Single and combined replacements in a minibinder against a four helix bundle protein

The target is a four helix bundle protein from candidate phyla bacteria.

Target sequence: MSNQIQNPNDSKGEPLVPYGASKKRYDLGERTAKFGEEIIEFCQSLPNMLVNRPLINQLVRAGTSIGANYMEADGAESKKDFQHKISIAKKESKETMHWLRMVAKANPAKQEKCRTLWKEAHEFTLIFSSILKKKK

Starting binder sequence: NDLLDAIINLLREALDADPEGDPEERAEDILTVLRIANRFFGVVPDDEEFLALLRRAADDPDARVRRRARALLRAIAASR

All structures and binding effects described here are a model's predictions, not experimental findings.

1. With D2V, L10W, R39K and G42E, the binder is far less likely to bind, by the model, than the starting design, which remains the reference. In the reference, binder L10 rests against target L126 and S130, and R39 forms a salt bridge with target E123, while D2 and G42 only graze the target. The variant has no reliable pose. Tryptophan may be too bulky at position 10, but its effect cannot be separated from the others.

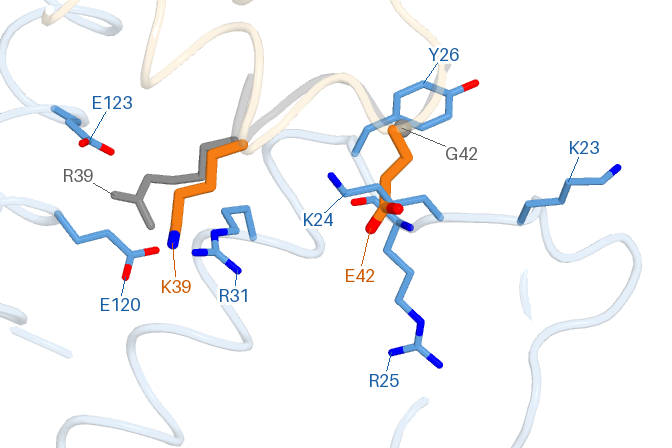
R39K and G42E near target Y26, R31, E120 and E123, with old side chains gray, new ones orange and target residues blue. Only one of the repeated predictions is pictured each time, with dashes for its possible hydrogen bonds; the text counts only contacts that most of the models share.

2. The replacements A6P, E13R, F40S and F41Q make predicted binding less likely and are dropped. Binder P6 keeps the backbone hydrogen bond to target S130, but E13R turns a salt bridge with target K133 into a meeting of like charges. Binder S40 hydrogen-bonds to target R31, whereas F40 lies against R31, F124 and I127. The pose shifts and Q41 reaches target V17 and S22, yet the new contacts apparently fail to offset the losses.

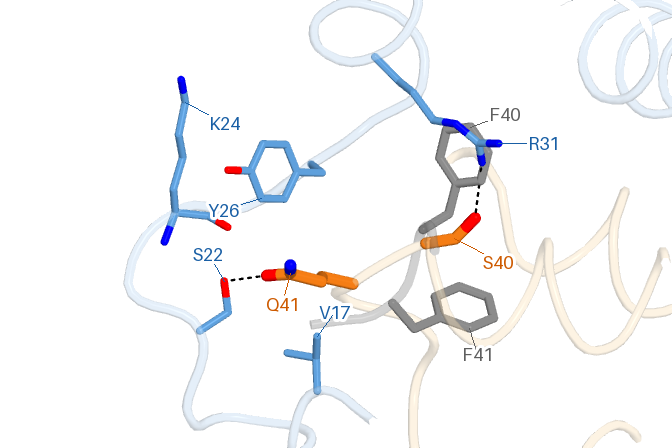
F40S and F41Q with target V17, S22, Y26 and R31.

3. E20D leaves the modelled likelihood of binding about the same, and the reference stands. Neither acid makes steady contact with the target from this binder loop, so shortening the side chain seems to matter little, although the pose moves.

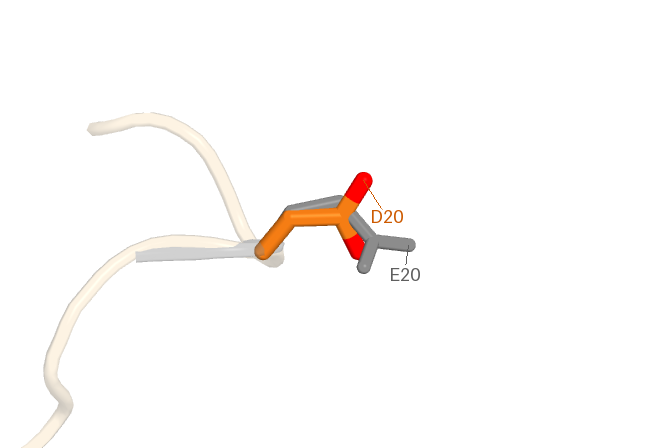
E20D, with no target residue close enough to draw.

4. The I30V variant is about as likely to bind as the reference, by the model, and is not kept. The pose shifts, but this position in the binder's second helix has no lasting target contact with either isoleucine or the smaller valine.

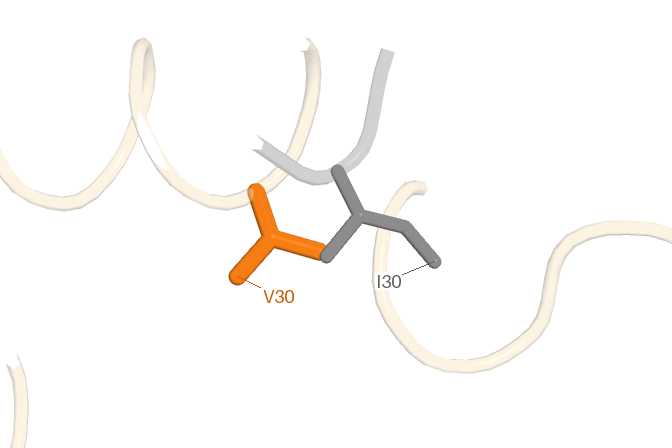
The I30V site, with no target residue in range.

5. After F40M, the model finds binding far less likely, and the replacement is rejected. Binder F40 sits in a loop, against target F124, I127 and R31; with methionine there, no dependable pose emerges. Both side chains are hydrophobic, which suggests that the flat, rigid ring suits this patch better than a flexible chain does.

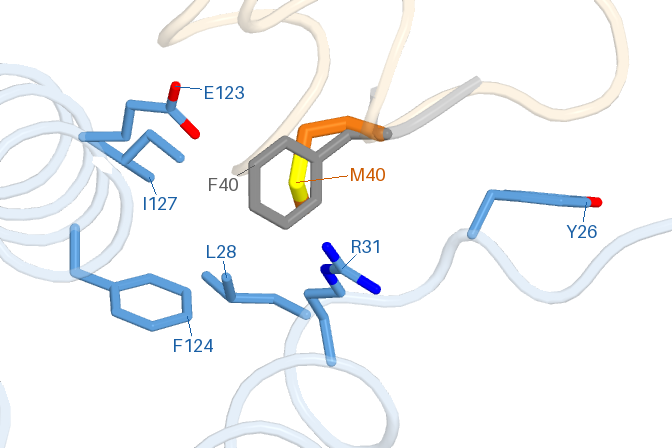
F40M with target R31, F124 and I127, the variant overlaid on the reference pose.

6. A63P makes no appreciable difference to predicted binding and is set aside. Proline can disrupt a helix, but here in the binder's fifth helix it appears tolerated. The pose changes, and neither residue engages the target consistently.

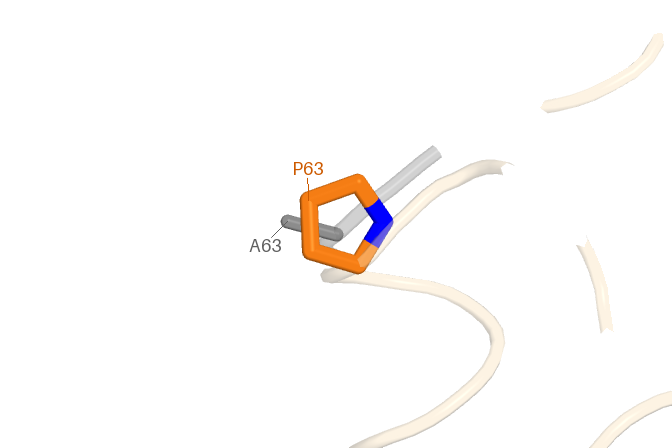
A63P, with no target residue near enough to show.

7. The P45R variant is far more likely to bind, by the model, and becomes the reference. Neither proline nor arginine at this position in the binder's third helix touches the target steadily. The pose shifts, with binder F40 gaining target Y26 and leaving F124. Removing proline may let the helix and the preceding loop settle differently, but direct contacts do not explain the gain.

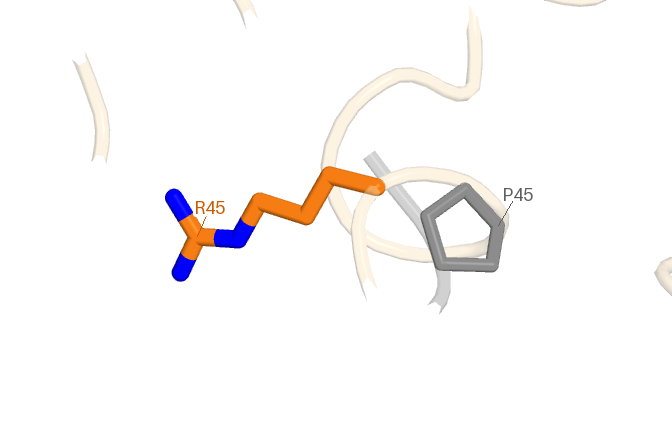
The P45R site, with no target residue close enough to draw.

8. Together, D2T, A6S, R39F and F41M leave the binder far less likely to bind in the model, and none is retained. In the new reference, binder D2 pairs with target K134, R39 pairs with target E120 and E123, and A6 lies against target S130; F41 only brushes target Y26. No credible pose is found for the variant. Neither threonine nor phenylalanine can form a salt bridge, a plausible cost, though no single cause is isolated.

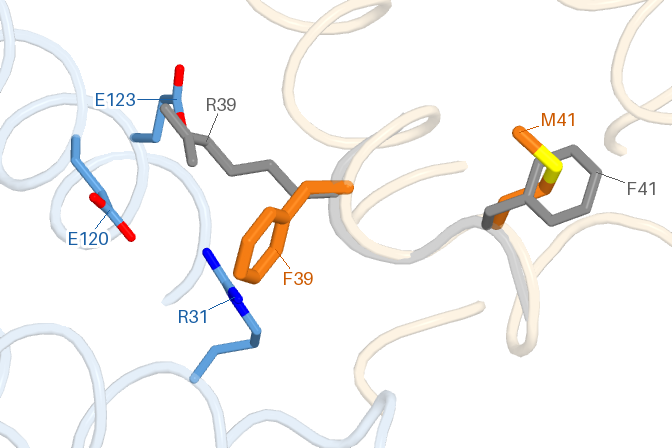
R39F and F41M with target R31, E120 and E123.

9. L10N alone makes binding far less likely, by the model, so leucine stays. Binder L10, in the first helix, covers target L126 and S130, and the asparagine variant cannot be placed with confidence. A polar amide is probably a poor substitute for the hydrocarbon surface that leucine presents to L126.

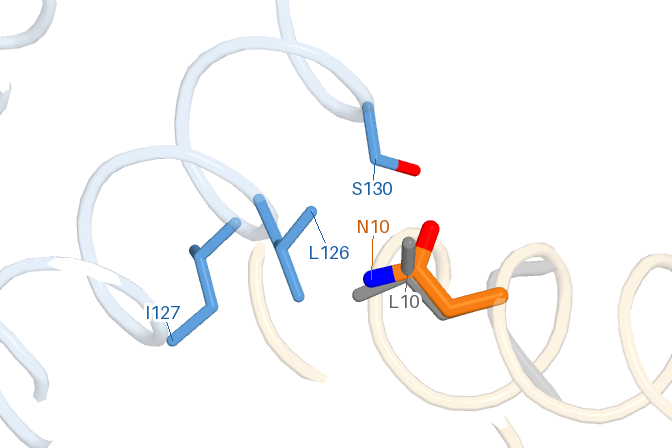
L10N beside target L126, I127 and S130.

10. For D5S, T32S, R39K and V43I, the predicted chance of binding is essentially unchanged, and the reference is kept. Binder S5 loses the salt bridge that D5 makes with target K134, S32 remains marginal, and I43 lies on target Y26 as valine does. Binder K39 keeps the pairing with target E123 and exchanges E120 for E14. Lysine can thus serve at position 39, at least in this combination, presumably because it preserves the positive charge.

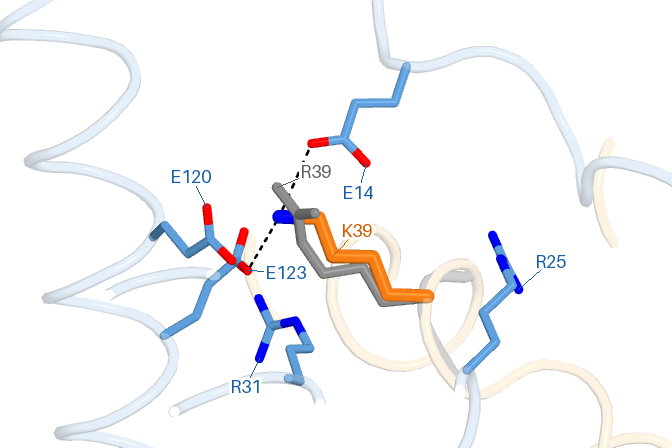
R39K with target E14, R31, E120 and E123.

11. A variant carrying A6I, T32L, I36H and R39K is far less likely to bind, according to the model, and is discarded. It yields no trustworthy pose. In the reference, binder I36 nestles against target E123, L126 and I127, a largely hydrophobic site that may not suit histidine. Isoleucine at position 6 could also crowd target S130. Since variant 10 tolerates R39K, the other replacements are the likelier causes.

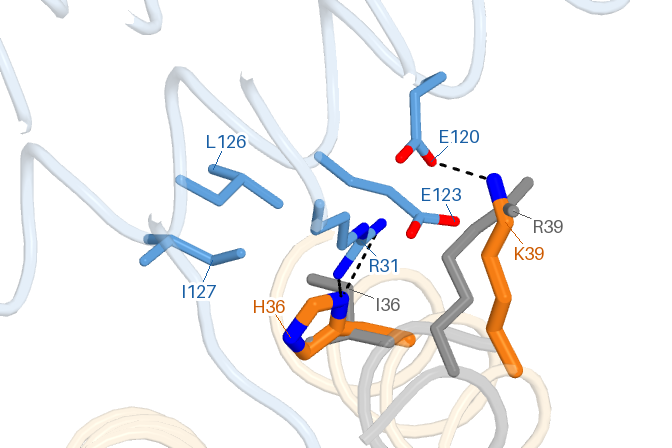
R39K and I36H with target R31, E120, E123, L126 and I127.

12. By the model, A6S makes the binder far less likely to bind, and alanine is retained. Binder A6 fits against target S130 and shares a backbone hydrogen bond with it. Serine also hydrogen-bonds to S130, but the snug packing disappears, as does the contact of binder D2 with target I131. Close fit seems to count for more here than an added hydroxyl, though these modest changes explain so large a drop only in part.

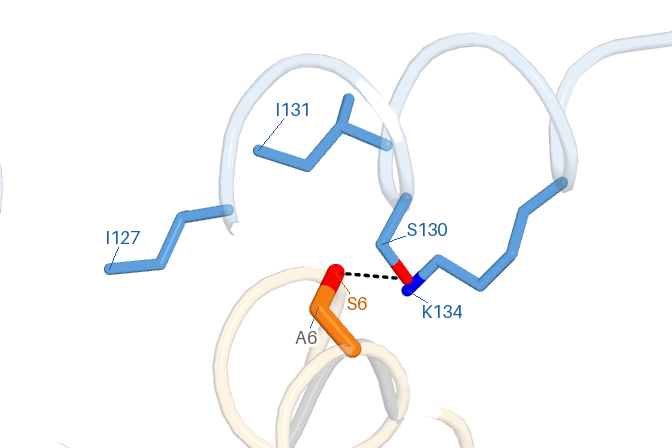
A6S among target I127, S130, I131 and K134.

13. Predicted binding becomes far less likely with N9D, L10V, R35A and F40Y, which are not carried forward. The model cannot settle on a pose. Binder N9 is peripheral, but valine shortens the side chain facing target L126, alanine removes R35's salt bridge with target E123, and tyrosine adds a hydroxyl to the ring lying among target Y26, L28, R31 and I127. Any of these could contribute.

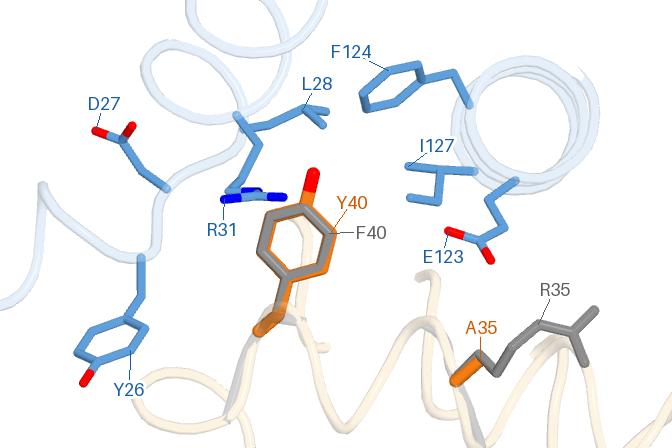
F40Y and R35A with target Y26, L28, R31, E123 and I127.

14. The combination of I8V, T32V, N38G and A78R is more likely to bind, by the model, and becomes the reference. Binder T32 only skims target E123 and L126, whereas V32, with a methyl in place of the hydroxyl, settles against L126. Positions 8, 38 and 78 have no steady target contact before or after. The pose shifts, and binder R39 lets go of target E120. The new hydrophobic contact is a reasonable explanation, but no variant tests T32V alone.

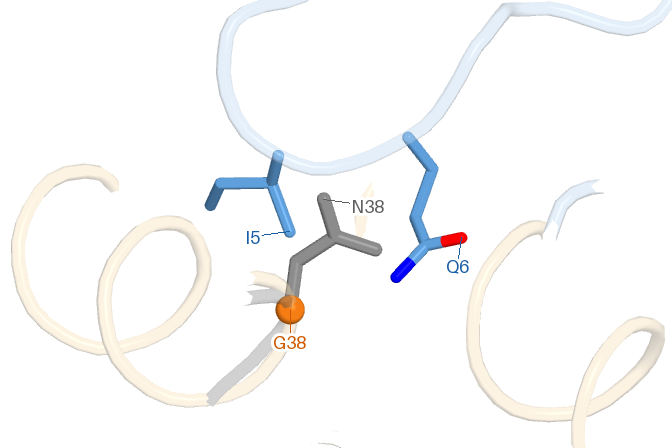
N38G near target I5 and Q6, the old binder overlaid on the new pose.

15. R35E is far less likely to bind than this reference, in the model's estimate, and is rejected. Binder R35, in the second helix, forms a salt bridge with target E123. Glutamate instead places a negative charge beside that acid, and the pose moves. Exchanging attraction for repulsion probably accounts for the loss.

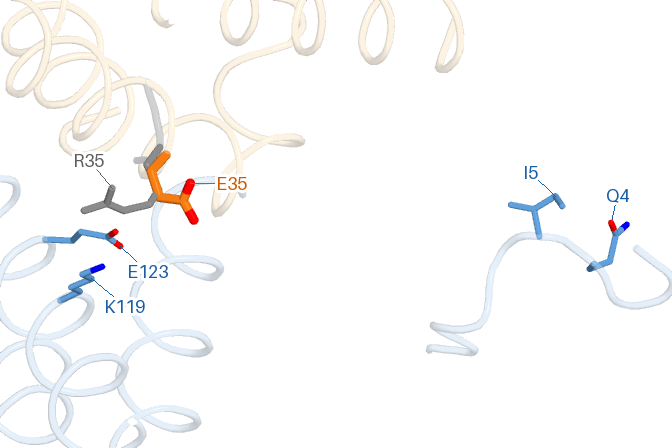
R35E with target K119 and E123.

16. With G38R, R39E, F41H and G42D, the model again rates binding far less likely, and the reference holds. No convincing pose remains. Binder R39 pairs with target E123, which glutamate would be expected to repel, and F41 now rests on target V17 and Y26, where histidine is less hydrophobic. Positions 38 and 42 have little or no target contact, but losing glycine could affect the backbone. The individual effects are unresolved.

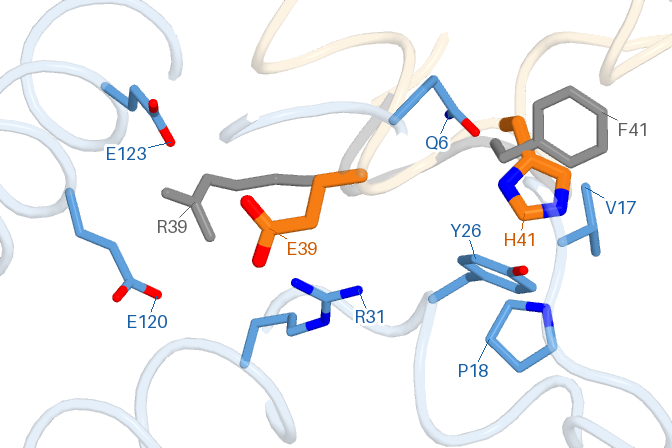
R39E and F41H with target V17, Y26, R31 and E123.

17. The N9D, L10Y, L34V and F40A variant is far less likely to bind, by the model, and is not adopted. It too lacks a reliable pose. Alanine removes the binder ring that contacts target Y26, L28, R31 and I127, while tyrosine brings a larger, more polar group to target L126 and S130. These seem likelier causes than positions 9 and 34, which have little or no contact with the target.

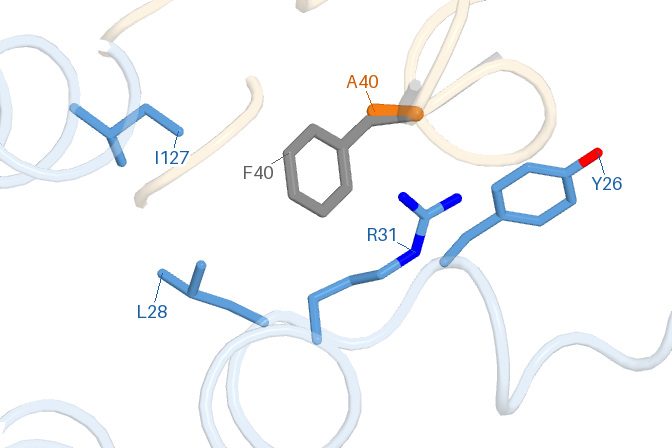
F40A with target Y26, L28, R31 and I127.

18. R39D lowers the modelled likelihood of binding greatly, and arginine stays. Binder R39 pairs with target E123 despite lying near the positive target R31. Aspartate reverses the arrangement, pairing with R31 while sitting near the like charge of E123. The pose shifts, and binder D2 loses target I131. Complementing E123 appears to matter more than complementing R31.

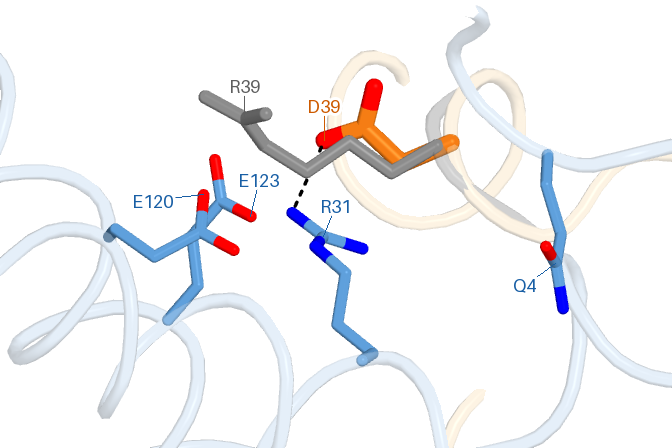
R39D with target R31, E120 and E123.

The best design overall is variant 14, which carries I8V, T32V, N38G, P45R and A78R. By the model, it is far more likely to bind than the starting design, and its interface is predicted with confidence.

Final binder sequence: NDLLDAIVNLLREALDADPEGDPEERAEDILVVLRIAGRFFGVVRDDEEFLALLRRAADDPDARVRRRARALLRAIARSR

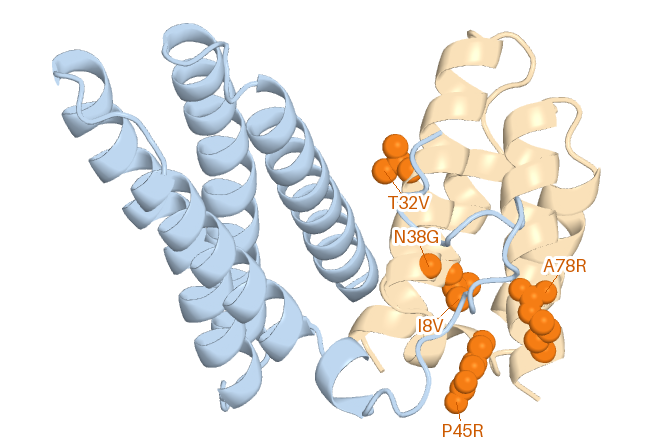
The final complex, with the target pale blue, the binder pale orange and side chains that differ from the start as orange spheres.

The predictions favor a hydrophobic face against the target helix bearing L126, I127 and S130. The binder supplies it through a small alanine at position 6, leucine at 10 and isoleucine at 36, supported by L3 and V32. Phenylalanine is favored at binder position 40, among target Y26, L28, R31 and I127, with F41 and V43 extending the contact over Y26. The evidence is firmest for A6, L10 and F40, where single replacements are predicted to be very costly.

Around this face, the predictions favor positive side chains at binder positions 35 and 39, opposite target E123. Binder E13 and D5 pair with target K133 and K134, although neither is tested alone and D5 appears dispensable. Away from the interface, arginine is preferred to proline at binder position 45, for reasons the contacts leave open. The choices to avoid, by the model, are acids at 35 or 39, serine at 6, asparagine at 10 and the loss of phenylalanine at 40, even to another hydrophobic residue.